# Designing a minibinder against the Rho-binding antiterminator

An aspartate sits among tyrosines on a helix of the Rho-binding antiterminator from Gammaproteobacteria, its negative charge close to a nonpolar stretch of isoleucine, methionine and phenylalanine. This mixed surface was the site for an 84-residue minibinder.

Target sequence: MAIKCEHYDYIEIACMFRFPLKICLKNGETIEGLASGIEKNTSKQECLRLENDSSSDIVVMDNISSIKVMVENPHFDEVEFD

Starting binder: GRFRVRLASGTEFSVPAEESNLLESLSEARRALLSQFDEADARAAARLILEAFLAAGVYDSPERRHDLSFTLKGREYPLTVIRQ

The predicted pose of the binder on its target:
């Protein structure tokens, strides 16, 4: 299922402020990191780049089940995608 | 309050003048920019415009008018922002 425009906007906000996120994937796994960018992979899928102290991860947005922002902010706290 | 945004192409839209409403601002800008850009470029342009707002401090400025620009795919797009 393709990500909705509204859900994409939450990801953009997170990247603009470099929020630390906790992401739940549809397969039940979780990934944490600072939202740092949006990019397409070689299959043209939209992805979120997460950064940690010594590494970065690329998460396909279509695989995201939910996002929680790990800091207090005026924009959002948590959003469910599915 | 709201900002009125106008591009040289004639594309024009209104967004909240409060930074706490960035989600609505992204949505409104993206929708308006579809008249000028395809979906991917409209998303990028909306983000770049609001990043320009943040960089220029428009939300906290007493100035009524701001002349800004963004660059997408190597092309510069000037815009005018009017606080209403």
């Amino acid at each position: 299922m393709a990500i909705k425009c509204e859900h994409y906007d939450y990801i953009e906000i997170a990247c603009m402020f470099r929020f630390p996120l906790k992401i739940c994937l549809k397969n039940g796994e979780t990934i944490e990191g600072l939202a740092s960018g949006i990019e397409k992979n070689t299959s043209k899928q939209e992805c979120l780049r997460l950064e940690n102290d010594s590494s970065s991860d690329i998460v396909v947005m279509d695989n995201i089940s939910s996002i929680k922002v790990m800091v207090e902010n005026p924009h959002f706290d948590e959003v469910e995608f599915d | 309050g709201r900002f009125r945004v106008r591009l040289a192409s004639g594309t024009e839209f209104s967004v909240p003048a409060e930074e706490s409403n960035l989600l609505e601002s992204l949505s409104e800008a993206r929708r308006a920019l579809l008249s000028q850009f395809d979906e991917a470029d409209a998303r990028a342009a909306a983000r770049l415009i609001l990043e320009a707002f943040l960089a220029a401090g428009v939300y906290d400025s007493p100035e009524r008018r701001h002349d800004l620009s963004f660059t997408l795919k190597g092309r510069e797009y000037p815009l005018t922002v009017i606080r209403q």

Every structure and binding outcome here came from calculation, with no experimental measurement behind it.

The binder presented two helices to the target, with a loop leading into helix 1. All mutations were in the binder. Each variant was built from and compared with the reference, the best design up to that point, beginning with the starting sequence.

## 1. E19P

Binder E19, in the loop before helix 1, only grazed target F17 and H75. Replacing it with proline weakened predicted binding, and the reference stayed. The variant could not be placed reliably on the target. Proline restricts the backbone, which may have mattered in this sequence, but such faint contacts offered little explanation.

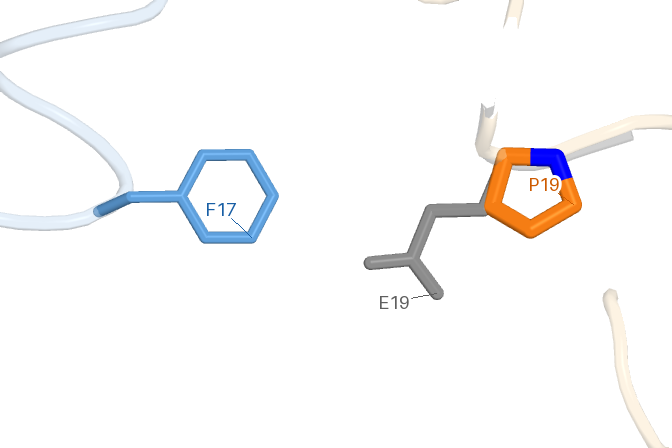
Binder mutation E19P near target F17, with the old side chain in gray, the new one in orange and target residues in blue. Each close-up shows one of several predicted models, with close polar atoms joined by dashes; the discussion ignores those that don't recur across predictions.

## 2. R30L and L50V

R30 on binder helix 1 formed a salt bridge with target D9, while L50 on helix 2 brushed target M16. Changing them to leucine and valine brought a large predicted loss, and both were discarded. No dependable complex emerged. Leucine cannot pair with a carboxylate, a plausible cause, although L50V may have contributed.

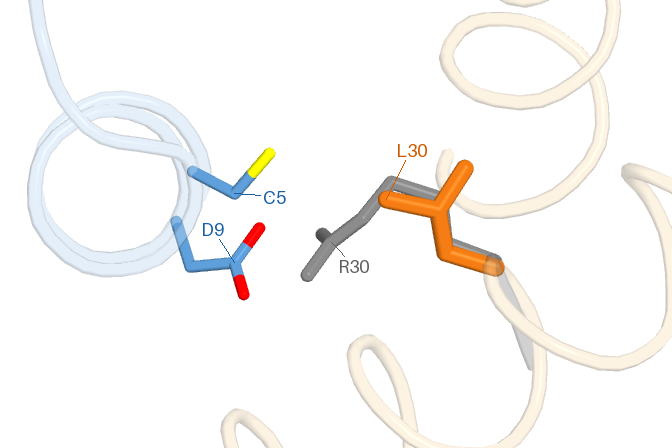
R30L with target C5 and D9, the variant laid onto the earlier design's pose.

## 3. S20V, L26F and L54I

Binder loop residue S20 lightly touched target P74 and H75. L26 on helix 1 rested against target D9 and I13, and L54 on helix 2 against target F17. With valine, phenylalanine and isoleucine in their respective places, predicted binding was weaker, so the reference stood. The binding geometry was uncertain. Added bulk or altered branching may have spoiled the fit, but no mutation could be singled out.

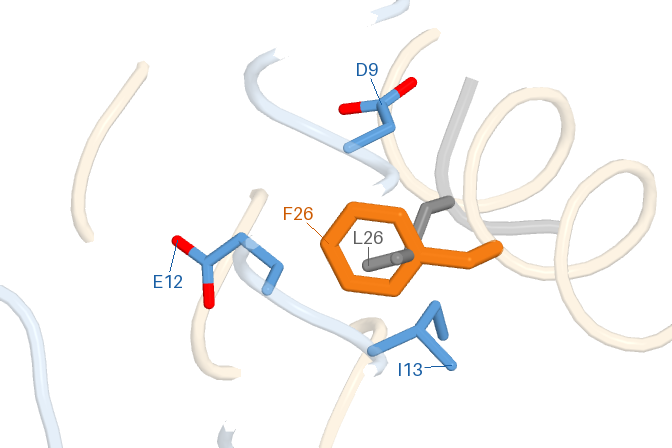
L26F beside target D9, E12 and I13.

## 4. S20D

Binder S20, at the fringe of target P74 and H75, became aspartate. Predicted binding was essentially unchanged, and the mutation was not adopted. Aspartate made the same glancing contacts, suggesting that this loop position had room for a small charged side chain.

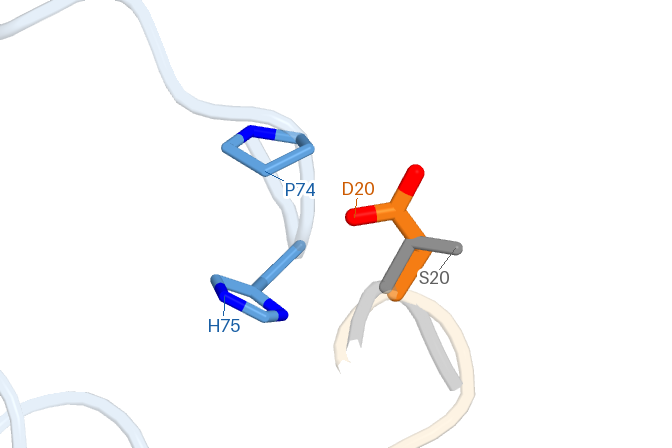
S20D next to target P74 and H75.

## 5. E19N

Asparagine replaced binder E19, the loop residue that skimmed target F17 and H75. The result was a predicted loss, and glutamate stayed. The model gave no trustworthy arrangement of the two chains. Both replacements so far had removed a negative charge, but the sparse contacts did not establish that as the cause.

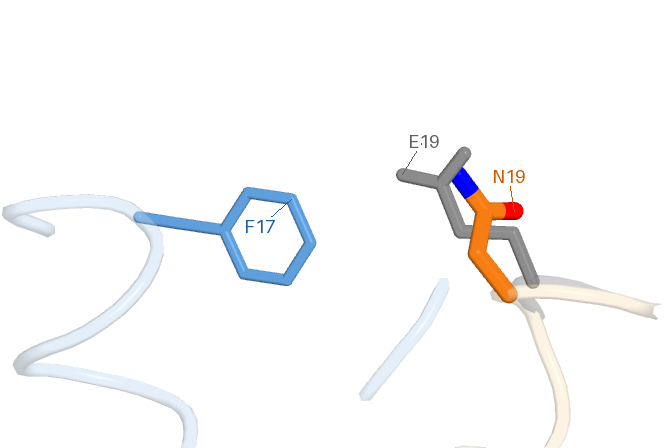
E19N near target F17.

## 6. L23T and R47H

L23 on binder helix 1 lay against target D9 and Y10, and R47 on helix 2 just reached target E12. Substituting threonine and histidine, respectively, weakened predicted binding, and neither was kept. The variant's placement was unresolved. Threonine offers less nonpolar surface than leucine, and histidine is shorter than arginine and usually uncharged, so either could have been responsible.

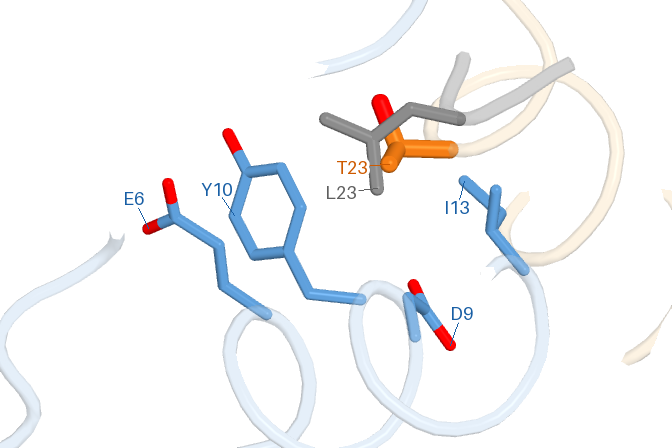
L23T among target E6, D9, Y10 and I13.

## 7. S20D, L23V and L26H

This variant combined aspartate at binder S20, near target P74 and H75, with two changes on helix 1. Valine replaced L23, which touched target D9 and Y10, and histidine replaced L26, which touched target D9 and I13. Predicted binding was much stronger, and the variant became the reference.

Binder H26 hydrogen-bonded to target D9 and lay against both D9 and E12, while binder V23 met target Y10 and I13. Binder S27 gained a hydrogen bond to target D9, and binder L50 settled against target M16. D20 remained peripheral. Since S20D alone had been neutral, the helix mutations probably mattered more, perhaps by giving the target carboxylate polar partners while preserving nonpolar contact. Their shares could not be separated.

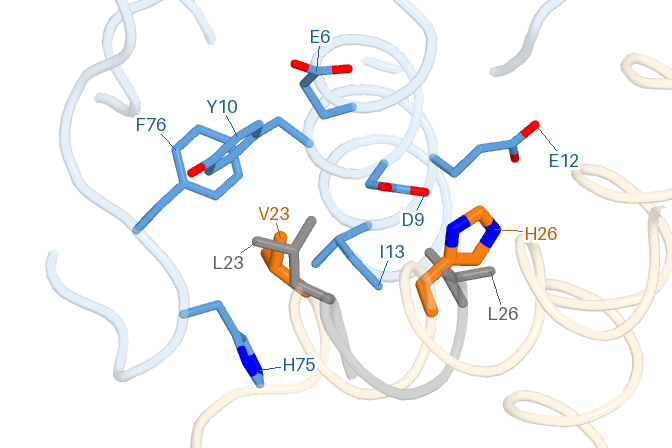
L23V and L26H with target E6, D9, Y10, E12, I13, H75 and F76.

## 8. D20P

Binder D20, in light contact with target P74 and H75, was changed to proline. A large predicted loss followed, leaving the reference intact. No reliable binding mode was found. Because serine and aspartate had been interchangeable, proline's constraint on the loop backbone seemed a likelier cause than the missing charge.

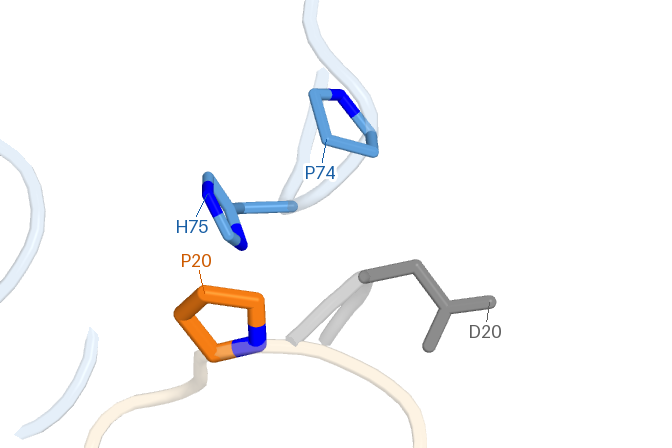
D20P with target P74 and H75, the variant laid onto the earlier design's pose.

## 9. N21G and H26L

Binder loop residue N21, which grazed target H75, became glycine. Binder H26, hydrogen-bonded to target D9 and touching E12, returned to leucine. Predicted binding was far weaker, and the pair was dropped. The complex was poorly defined. Leucine cannot supply that hydrogen bond, and glycine may have loosened the approach to helix 1.

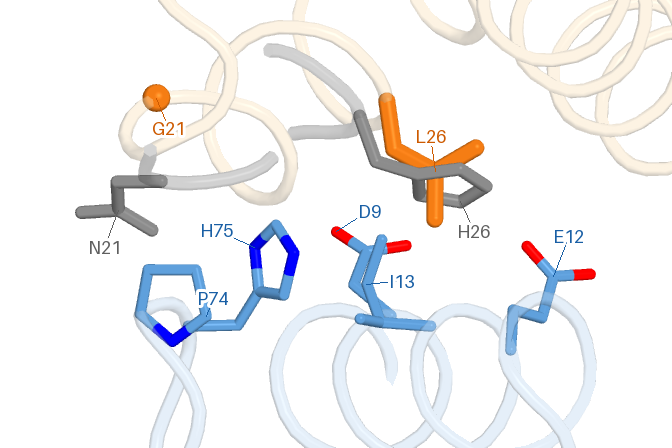
H26L and N21G with target D9, E12, I13, P74 and H75.

## 10. V23I and H26L

Isoleucine replaced binder V23, which sat against target Y10 and I13, and leucine again replaced H26, the hydrogen-bond partner of target D9. The predicted loss was large, and the reference was retained.

Binder I23 touched target D9, Y10 and I13, and L26 touched D9 and I13 without a hydrogen bond. Elsewhere, binder S27 lost its hydrogen bond to target D9, R47 its salt bridge to target E12, and L50 its contact with target M16. Losses on both helices suggested that the pair had shifted how the binder sat.

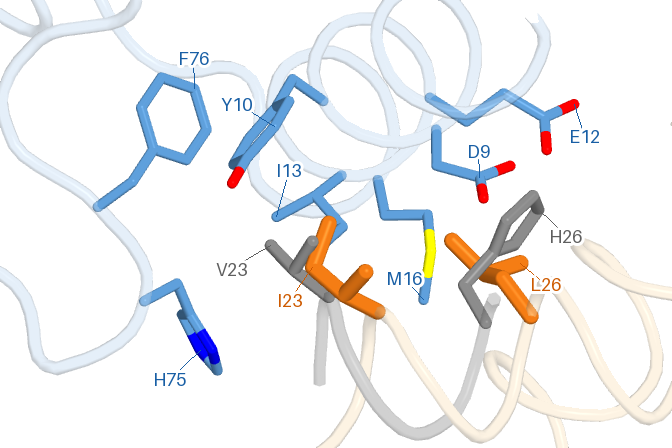
V23I and H26L with target D9, Y10, E12, I13, M16, H75 and F76.

## 11. R47I

In the reference, R47 on binder helix 2 formed a salt bridge with target E12 and leaned on target M16. Isoleucine here made predicted binding much weaker and was rejected.

I47 kept only the M16 contact. Target E12 gained a salt bridge from binder R43 and a hydrogen bond from binder H26, which no longer packed against it. However, R43 gave up target E46, and binder R30 lost touch with target C5. The rearrangement apparently could not make up for an arginine that supplied both charge and nonpolar contact.

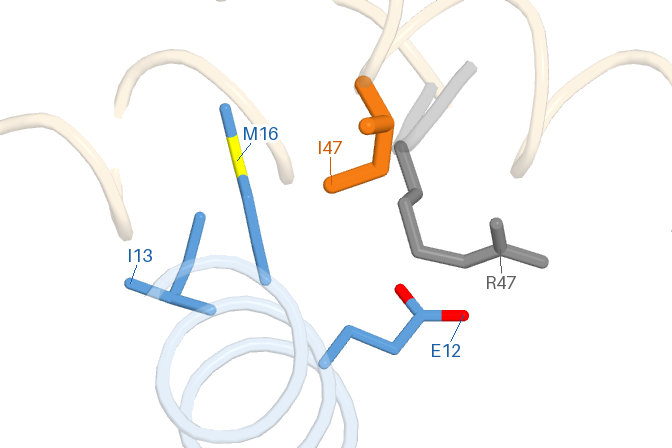
R47I beside target E12, I13 and M16.

## 12. V23F and R43H

Binder V23, against target Y10 and I13, became phenylalanine. R43 on binder helix 2, which lay along target Y8 and formed a salt bridge with target E46, became histidine. Predicted binding fell sharply, and neither mutation was carried forward. The chains had no well-supported arrangement. The phenyl ring may have crowded helix 1, or histidine may have failed to replace the salt bridge.

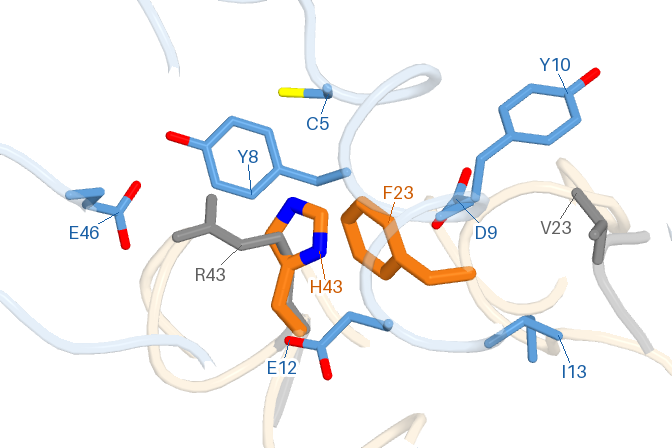
V23F and R43H with target Y8, Y10, I13 and E46, the variant laid onto the earlier design's pose.

## 13. E39D

E39 on binder helix 2 rested against target C5. Shortening it to aspartate caused a large predicted loss, so glutamate remained. The variant could not be positioned with confidence. With charge conserved, shorter reach or aspartate's poorer helix-forming tendency may have been responsible, though the C5 contact hardly explained so large an effect.

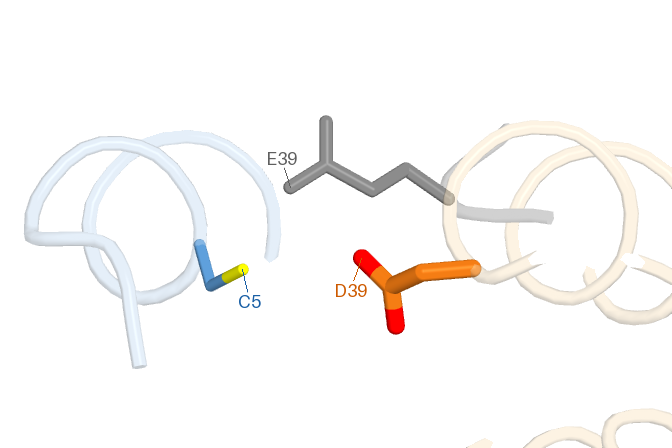
E39D near target C5.

## 14. N21W and R47K

Tryptophan replaced binder N21, at the edge of target H75, and lysine replaced binder R47, which paired with target E12 and touched M16. Predicted binding was far weaker, and the reference held. The modelled placement was unreliable. Lysine keeps the charge but lacks arginine's broad hydrogen-bonding group; the bulky tryptophan could equally have disturbed the loop.

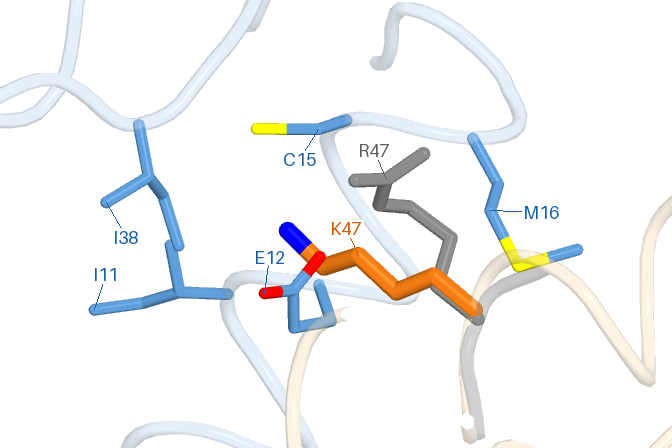
R47K with target E12, C15 and M16, the variant laid onto the earlier design's pose.

## 15. H26Q, R43N and R47N

Binder H26, hydrogen-bonded to target D9, became glutamine. Binder R43 and R47, salt-bridged to target E46 and E12 respectively, both became asparagine. This brought a large predicted loss, and all were set aside. No convincing complex was obtained. Removing positive charge opposite an acidic surface was a plausible cause, although the mutations' effects were confounded.

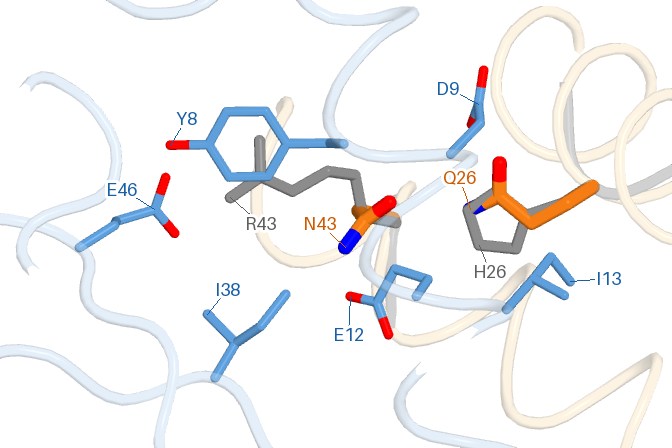
H26Q and R43N with target Y8, D9, E12 and E46.

## 16. E28L

E28 on binder helix 1 had no consistent contact with the target. With leucine there, predicted binding was stronger, and this variant became the reference. L28 made no consistent contact either, but binder V23 now also touched target D9. The benefit was probably indirect, perhaps from a steadier helix or less negative charge facing an acidic target.

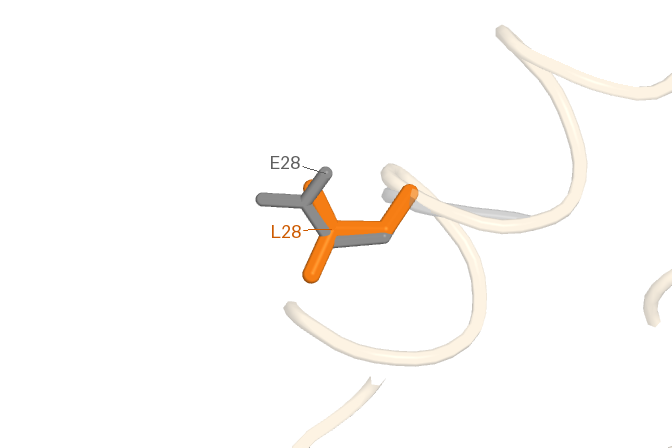
E28L, with no target residue close enough to be drawn.

## 17. E19Y, D20S and H26L

In the binder loop, E19 brushed target H75 and D20 now rested against target P74; they became tyrosine and serine. Binder H26, hydrogen-bonded to target D9, became leucine. Predicted binding was about level, and the reference was kept.

Binder Y19 lay against target F17, P74 and H75, with a backbone hydrogen bond to H75, and S20 retained the P74 contact. Binder L26 touched target D9, E12 and I13 without the hydrogen bond, while binder L50 and E51 lost contact with target M16. The tyrosine's contacts may have offset these losses. Histidine at position 26 thus appeared replaceable in some settings.

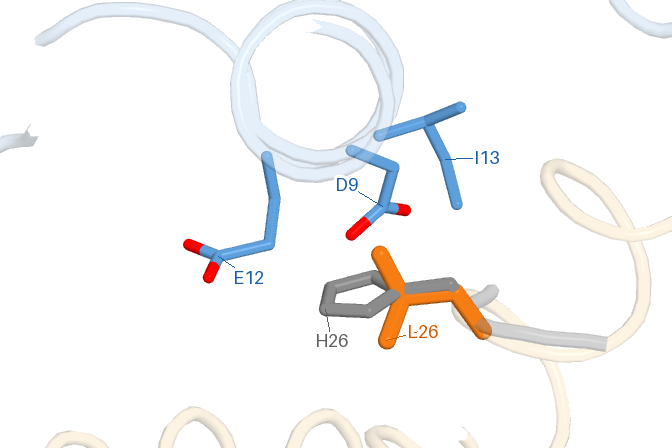
H26L beside target D9, E12 and I13.

## 18. G1S and E19P

Serine replaced the binder's N-terminal G1, which had no lasting target contact, and proline replaced E19, which grazed target H75. The pair gave a predicted gain and became the reference.

S1 made no steady contact and P19 still only skimmed target H75. However, binder L22 gained a backbone hydrogen bond to target H75, and binder H26 reached target I13. Proline may have organized this loop favorably, but G1S was never tested alone. E19P had weakened predicted binding in the starting design, so its effect appeared to depend on the surrounding sequence.

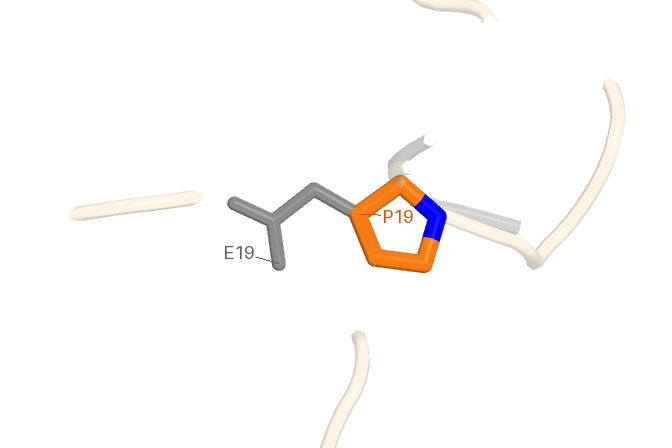
E19P, with no target residue close enough to be drawn.

## The final design and what the target favors

Variant 18 was the best design overall, carrying G1S, E19P, S20D, L23V, L26H and E28L. Its interface was modelled with confidence, and its predicted binding was far stronger than that of the start.

Final binder: SRFRVRLASGTEFSVPAEPDNLVESHSLARRALLSQFDEADARAAARLILEAFLAAGVYDSPERRHDLSFTLKGREYPLTVIRQ

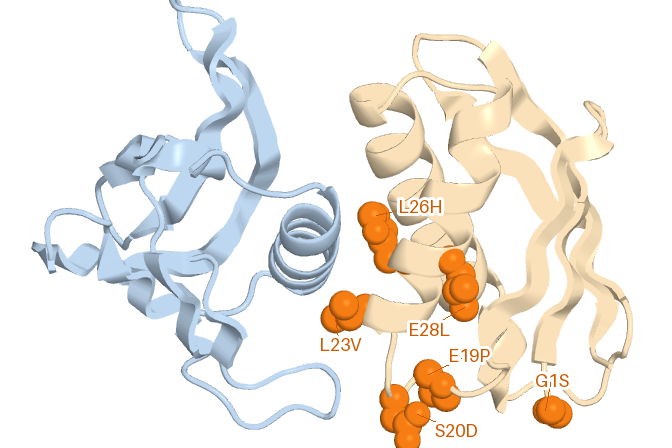
The whole final complex, with the target in pale blue, the binder in pale orange and side chains that differ from the start as orange spheres.

The predictions favored polar partners around target D9: hydrogen bonds from binder H26 and S27, and a salt bridge from R30. On helix 2, they favored long cationic side chains, with binder R47 pairing with target E12 and R43 with target E46. Binder E39, against target C5, fared better than the shorter aspartate.

Nonpolar contacts completed the modelled interface. The compact binder V23 fitted against target Y10, I13 and F76, and binder L22 against target I13, F17 and H75. Binder L50 and E51 covered target M16, and L54 met target F17, although none of these positions was varied alone.

The clearest changes to avoid, according to the predictions, were proline at binder position 20, aspartate at 39 and isoleucine at 47. More tentatively, they disfavored larger side chains at 23, losing the arginines at 30 and 43, and removing the hydrogen-bonding group at 26 without compensating contacts elsewhere.